Side-chain replacements in a minibinder against a GAF domain protein

The target is a GAF domain-containing protein from Bacillota. Its site comprises an N-terminal loop and a neighbouring helical surface, where nonpolar side chains lie among charged ones.

Target sequence: MFQVVEYKGTKEENYLLLIKQLKALVEDEENRIANLSNASALLNQFLTDINWVGFYLLEKDELVLGPFQGLPACVRIPVGKGVCGTAARERKAIRVPDVEQFPGHIACDARSRSEIVLPLIADGELIGVLDIDSPLKDRFDETDEKYLQMFADVLAQYVK

The starting design, a 91-residue minibinder: QPPLNLAGLSFSERLAVLRERAEGFAQDESEDIRAYHEETLEVVAEVEAMVAERGDNDDDDELLEAVIDVIGYVIKLMVKSWRYEQAKANQ

A model of the two together, with the target as the first chain:
């Protein structure tokens, strides 16, 4: 099992350690699929109470399923549709406390109750999105959003 | 090597653990890893000096950021070592 640090500090400290581990893992690897795969595995190991974590990559005007951890998922999501498509269109993190209250939610896994989606942007260009689902409502708070966006920002530099 | 466990430790105690871990790479067979451990120990020394000057105050945000940077260096050493051993095993 690959683990170089135990996450036993505060939530914020643990996220900072996670981001250091991400950078160390991806910065010397040139293949974007390898880096996205390891990033999804690292997040799946770190986050509790989630049922899906992975990436959708922008191809023209749609998001296409990339590397992930969880059950099989939707393959294509149009930009502007669902939580992922909205985050891509707006180029901003979208945090959904209850997916049943999100108009136009695309339910790829019926177990999902809350969701956070963060854009991957490098050099001003949208690469795709990081998408994370939880079977719990309101799983993701403002601290999660802050640090998951930092995670995505670091990763984006190594998956252009 | 075992994971770093820094929970509950003061900044001085964390730095001591980090120094000891970095020193463990001084005789690594990889030249790249040995060079990086030297760089790591330089950063450890800088942050140890910060702690000595400012006091080991756990609510000092600048010290926290500096210690997390040292942790990043040691994490990189451990990842380099892990990748080196995997590459060697595949030969």
């Amino acid at each position: 099992m690959f683990q170089v640090v135990e996450y036993k500090g505060t939530k914020e400290e643990n996220y900072l350690l996670l981001i250091k581990q991400l950078k160390a893992l991806v910065e010397d690897e040139e293949n974007r699929i390898a880096n996205l795969s390891n990033a999804s595995a690292l997040l799946n190991q770190f986050l509790t109470d989630i049922n899906w974590v992975g990436f959708y990559l922008l191809e023209k005007d749609e998001l296409v399923l990339g590397p992930f951890q969880g059950l099989p998922a939707c393959v294509r999501i149009p930009v502007g549709k669902g939580v992922c498509g909205t985050a891509a269109r707006e180029r901003k993190a979208i945090r959904v406390p209850d997916v049943e209250q999100f108009p136009g939610h695309i339910a790829c896994d019926a177990r999902s109750r809350s969701e956070i989606v963060l854009p991957l942007i490098a050099d001003g260009e949208l690469i795709g999105v990081l998408d994370i689902d939880s079977p719990l409502k309101d799983r993701f708070d403002e601290t999660d959003e802050k640090y998951l966006q930092m995670f995505a920002d670091v990763l984006a530099q190594y998956v252009k | 090597q075992p994971p770093l466990n820094l929970a509950g430790l003061s900044f001085s105690e964390r730095l001591a653990v980090l120094r000891e871990r970095a020193e463990g790479f001084a005789q690594d067979e990889s030249e790249d890893i040995r060079a990086y451990h030297e760089e790591t120990l330089e950063v450890v020394a800088e942050v140890e000096a910060m702690v000595a000057e400012r006091g080991d105050n756990d609510d000092d945000d600048e010290l926290l950021e500096a210690v997390i940077d040292v942790i990043g260096y040691v994490i990189k050493l451990m990842v380099k070592s892990w990748r080196y051993e995997q590459a060697k095993a595949n030969q």

All structures here are predicted, and each verdict on binding is computed from them rather than measured.

The binder's N-terminal loop pairs backbone to backbone with the target's Val4 and Glu6, while its third helix lies along target residues Leu16 to Asp28 and reaches Phe2. Each variant is made from the baseline, the best design so far, which is initially the starting design.

The first variant has tryptophan in place of Leu4, aspartate in place of Ile68 and valine in place of Met78. The old side chains touch the target's Val5, Leu16 and Lys20, and Val4, respectively. The replacements render the binder less potent in predicted binding. Asp68 takes over the salt bridge to target Lys20 from binder Asp69, and the nonpolar packing at position 68 disappears, a plausible but unisolated cause.

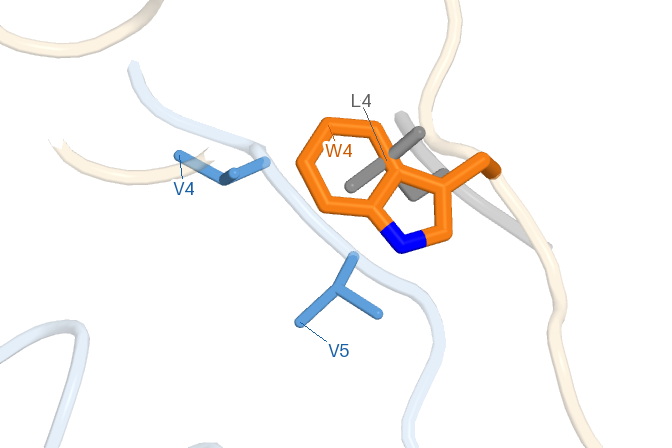
Tryptophan (orange) in place of Leu4 (gray), with the target's Val4 and Val5 (blue). Only one of the repeated predictions is pictured each time, with dashes for its possible hydrogen bonds; the text goes by what most predictions agree on, which may be fewer bonds.

Next come asparagine in place of Phe11, isoleucine in place of Leu18 and isoleucine in place of Val79. The two first-helix residues have no lasting target contact, while Val79 meets the target's Phe2 and Ala24. Introduced into the baseline, the set produces no net change in predicted binding. Ile79 also reaches target Leu25, and binder Lys80 pairs with target Asp28, so added contacts need not mean improvement.

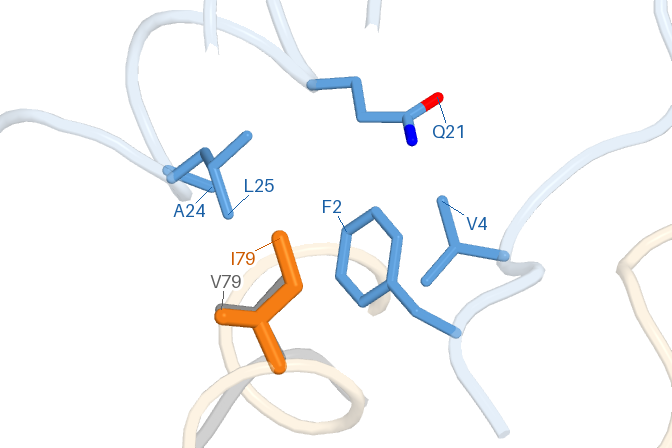
Isoleucine in place of Val79, with the target's Phe2, Ala24 and Leu25.

Tyrosine in place of Leu4 alters the loop residue resting against target Val5. This leaves the modelled hold on the target as it was. The packing is lost but the hydrogen bonds to target Val4 and Glu6 remain, suggesting that this position works mainly through its backbone.

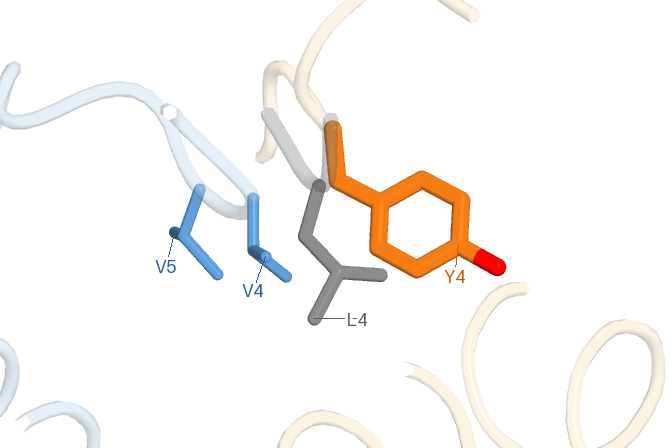
Tyrosine in place of Leu4, with the target's Val4 and Val5.

Asparagine in place of Leu4 is now combined with glutamate in place of Ile68 and arginine in place of Lys76. Leu4 pairs with the target's loop, Ile68 covers its Leu16 and Lys20, and Lys76 bridges to its Glu27 and Asp28. The binder is predicted to be less potent. It shifts position, losing the loop's backbone pairing and both salt bridges at position 76. An acid at position 68 again takes target Lys20 from binder Asp69, though any of the three replacements could be responsible.

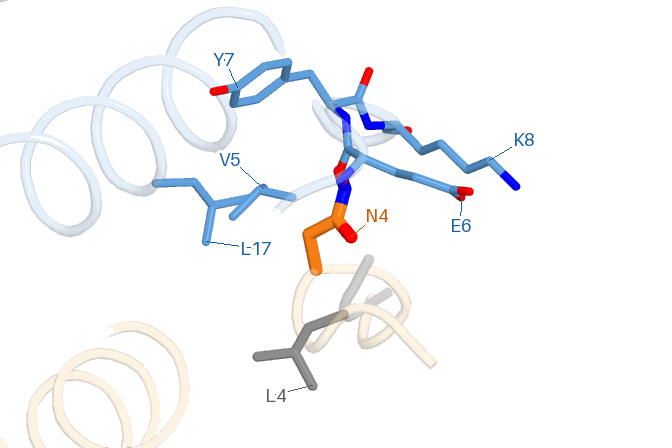
Asparagine in place of Leu4, with the old binder overlaid on the new pose near target Val5, Glu6 and Leu17.

Leucine in place of Ile75 changes a third-helix residue lying between the target's Val4 and Gln21. It produces a large loss in predicted binding, and no reliable bound arrangement emerges. Since the two side chains are isomers, the spot where the target's loop and helix meet probably selects for shape.

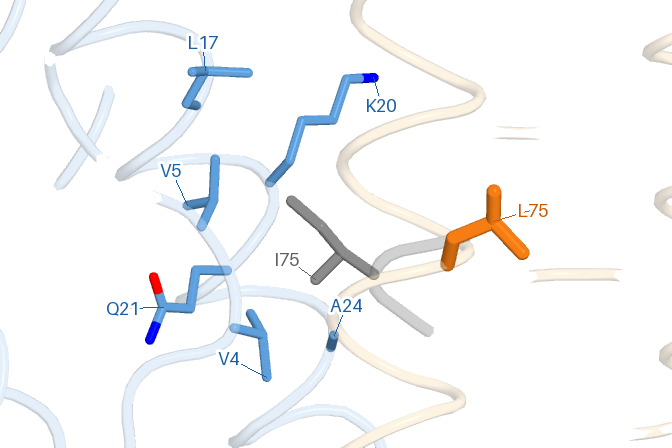
Leucine in place of Ile75, overlaid on the earlier pose near target Val4, Lys20 and Gln21.

Valine in place of Met78 shortens another side chain touching target Val4. The computed hold stays much as it was. Val78 keeps that contact and adds target Phe2, which makes it an unlikely sole cause of the first variant's loss.

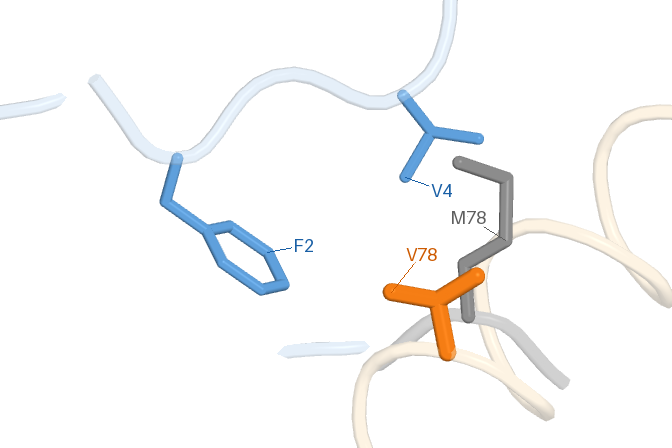
Valine in place of Met78, with the target's Phe2 and Val4.

Tyrosine in place of Trp82 changes the ring that meets target Phe2, late in the third helix. It renders the binder far less potent in the prediction, with no dependable placement on the target. The broad indole may provide a nonpolar surface that the smaller phenol cannot.

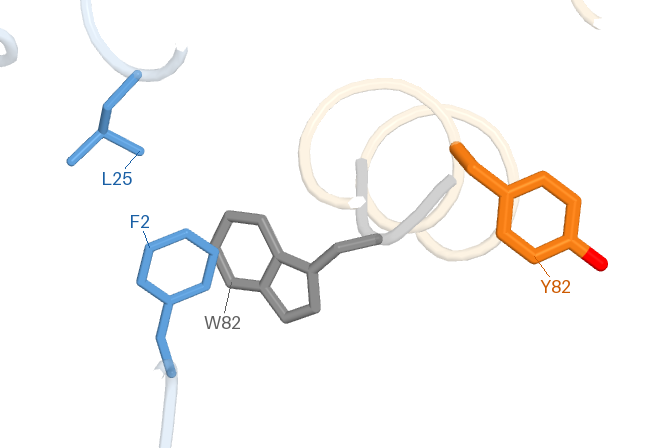
Tyrosine in place of Trp82, overlaid on the earlier pose near target Phe2 and Leu25.

Another variant has alanine in place of Pro3, tyrosine in place of Leu4 and asparagine in place of Asp69. The loop residues lie along target Val4 to Glu6, and Asp69 pairs with target Lys20. Together they produce a large loss in computed binding. Ala3 and Asn69 only graze the target, Tyr4 loses the backbone bond to target Val4, and binder Ile75 and Lys76 shed contacts. Since Tyr4 alone is tolerated, the missing proline rigidity or negative charge is a likelier cause.

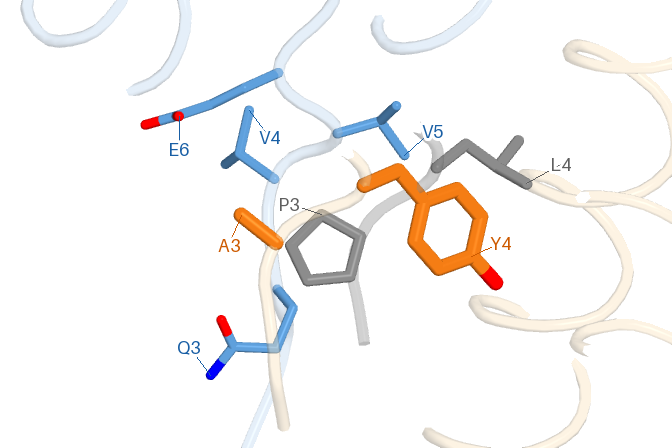
Tyrosine in place of Leu4 and alanine in place of Pro3, with target Gln3 to Glu6.

Phenylalanine in place of Glu65 changes a third-helix residue with no persistent target contact. It leaves the predicted hold tighter, and this variant becomes the baseline. Phe65 lies against target Leu16, and binder Leu64 now meets target Glu13, so the gain probably comes from extending the packed surface.

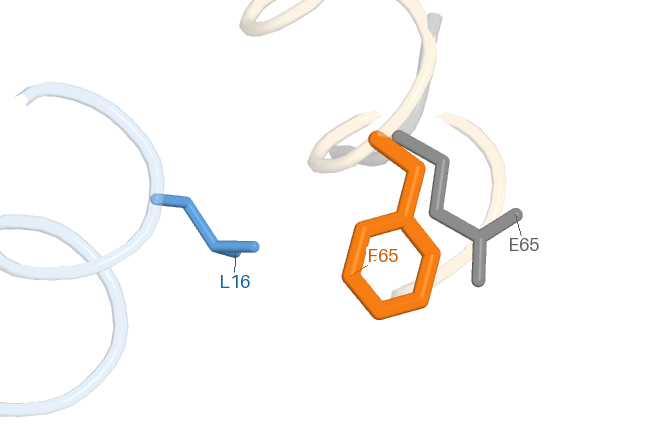
Phenylalanine in place of Glu65, with the target's Leu16.

Glutamine in place of Met78 puts a polar side chain at the contact with target Val4. It renders the binder more potent in the model and is carried forward. Gln78 keeps that contact, while binder Pro3 leaves target Gln3 and binder Asn5 loses its hydrogen bond to target Glu6. These contacts do not explain the gain.

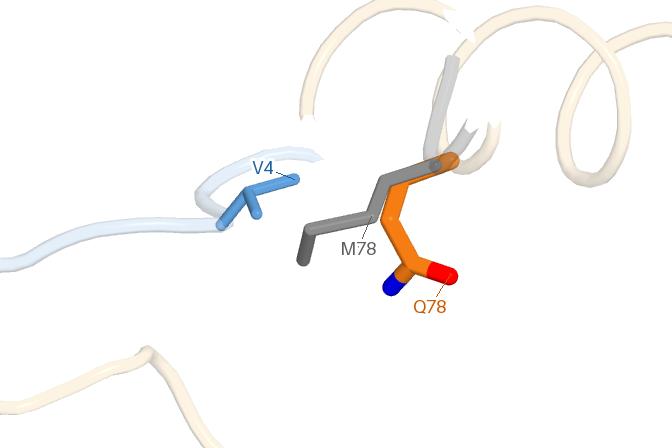
Glutamine in place of Met78, with the target's Val4.

Lysine in place of Arg14 comes with arginine in place of Asp61 and methionine in place of Gln78. Of the old residues, only Gln78 steadily touches the target, at Val4. The combination produces no net change in expected binding. Met78 retains that contact, and Arg61 forms a salt bridge with target Glu12, perhaps too exposed to water to contribute much.

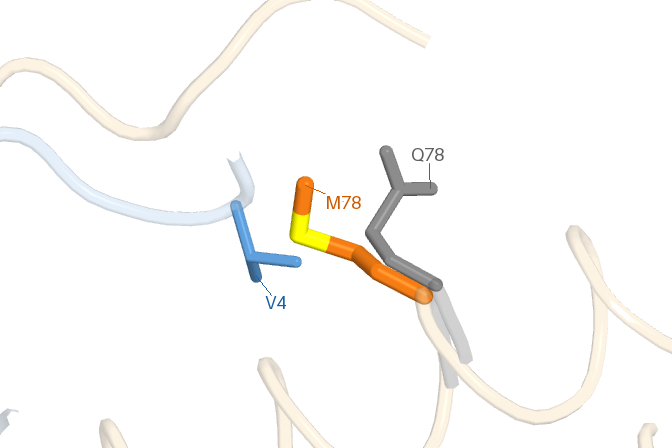
Methionine in place of Gln78, with the target's Val4.

Lysine in place of Arg14, a first-helix residue lacking a steady target partner, is then tried alone. The predicted hold remains about as it was. Lys14 meets target Tyr7 and the binder's loop adds backbone bonds to target Glu6, but binder Ile75 and Gln78 leave target Val4. Gains and losses may cancel.

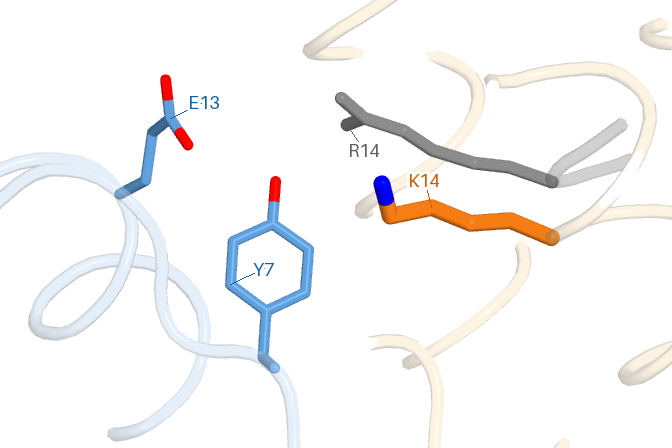
Lysine in place of Arg14, with the target's Tyr7 and Glu13.

Glycine in place of Leu64 removes the side chain resting on target Glu13. This renders the binder less potent in computed binding. Gly64 makes only glancing contact, and binder Leu4, Ile75 and Gln78 all lose interactions with target Val4. Both lost packing and glycine's tendency to destabilize helices could contribute.

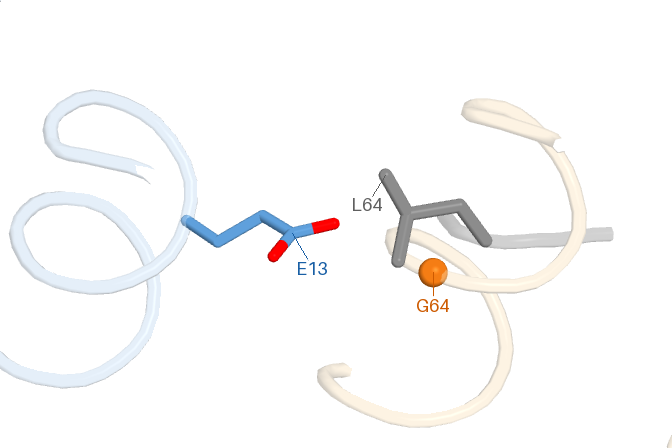
Glycine in place of Leu64, with the target's Glu13.

Glutamate in place of Asp32 lengthens a second-helix residue with no regular target contact. Introduced into the baseline, it produces a large loss in predicted binding. Glu32 also lacks a target partner, and binder Lys76 loses its salt bridge to target Asp28. An indirect effect is possible, but the contacts hardly explain its size.

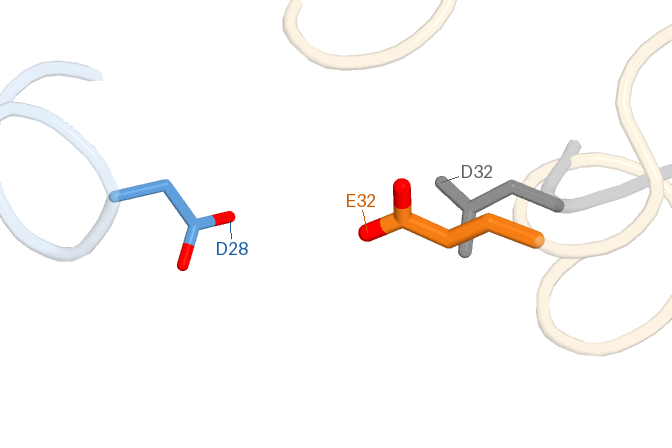
Glutamate in place of Asp32, with the target's Asp28.

The next variant has lysine in place of Arg14, alanine in place of Ile71 and methionine in place of Gln78. Arg14 has no steady target partner, while Ile71 touches target Leu17 and Gln78 target Val4. The modelled hold becomes tighter, and all three enter the baseline. Lys14 pairs with target Glu13, Ala71 only brushes target Leu17, Met78 stays on target Val4, and binder Pro3 and Asn5 regain loop contacts. A smaller residue at position 71 may let the helix settle better, but that replacement is not tested alone.

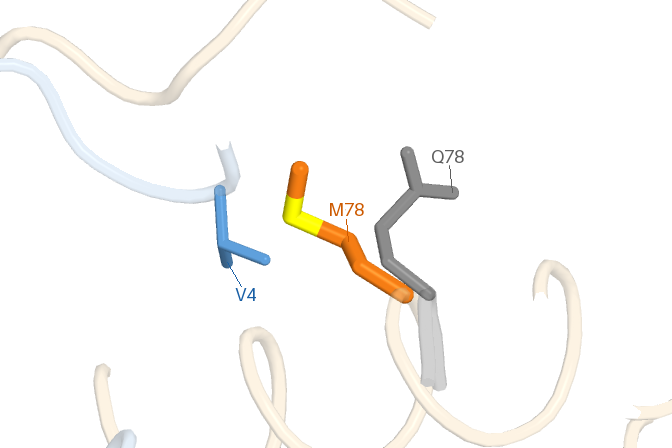
Methionine in place of Gln78, beside the target's Val4.

Glutamate in place of Asp69 lengthens the acid paired with target Lys20. The binder is predicted to be neither more nor less potent. The salt bridge persists, suggesting that charge matters more than reach here.

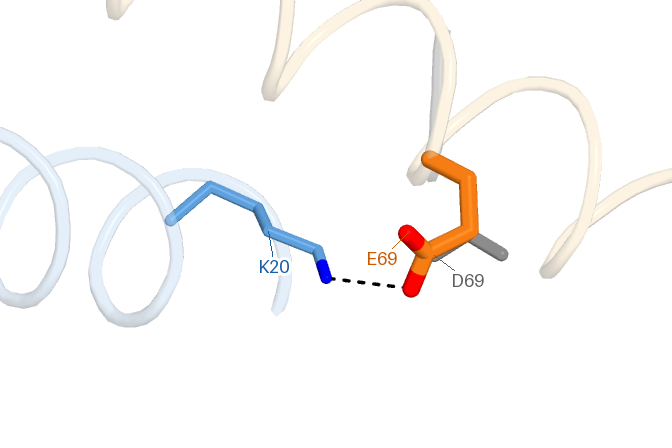
Glutamate in place of Asp69, with the target's Lys20.

Methionine in place of Phe65 exchanges the ring on target Leu16 for a flexible chain. It produces no net change in computed binding. Met65 covers the same residue, so nonpolar bulk apparently suffices without aromaticity.

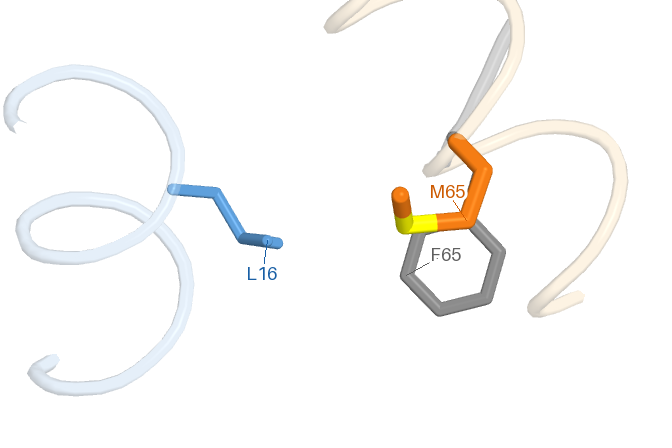
Methionine in place of Phe65, with the target's Leu16.

The best design overall differs from the start by Lys14, Phe65 and Ala71. It ranks far above the start in predicted binding, and its interface is modelled with confidence.

Final sequence: QPPLNLAGLSFSEKLAVLRERAEGFAQDESEDIRAYHEETLEVVAEVEAMVAERGDNDDDDELLFAVIDVAGYVIKLMVKSWRYEQAKANQ

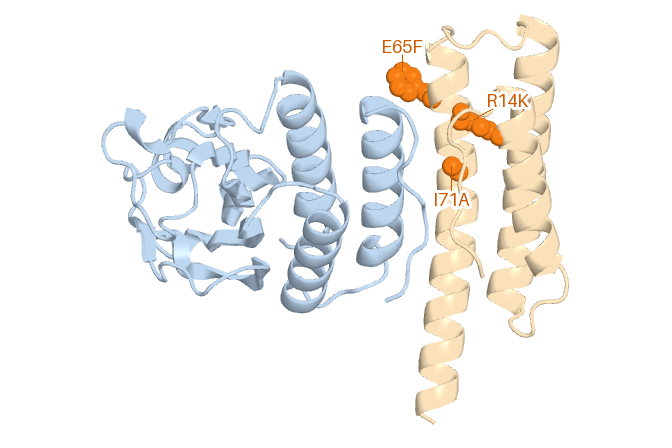
The final complex, with the target pale blue, the binder pale orange and side chains differing from the start as orange spheres.

Against this target, the predictions favor a binder loop that keeps Pro3 and pairs its backbone with target Val4 and Glu6, together with a nonpolar face on the third helix. That face sets Leu64, phenylalanine or methionine at 65, and Ile68 around target Leu16, Ile75 between target Val4 and Gln21, valine or isoleucine at 79 on target Ala24, and Trp82 on target Phe2. Position 78 accepts several side chains, and position 71 can be small. Complementary charges line the edges: binder Lys14 for target Glu13, an acid at 69 for target Lys20, and binder Lys76 for target Glu27 and Asp28.

The predictions disfavor glycine at binder position 64 and, on evidence from combined replacements only, acids at 68. They also warn against three seemingly conservative choices: leucine at 75, tyrosine at 82 and glutamate at 32.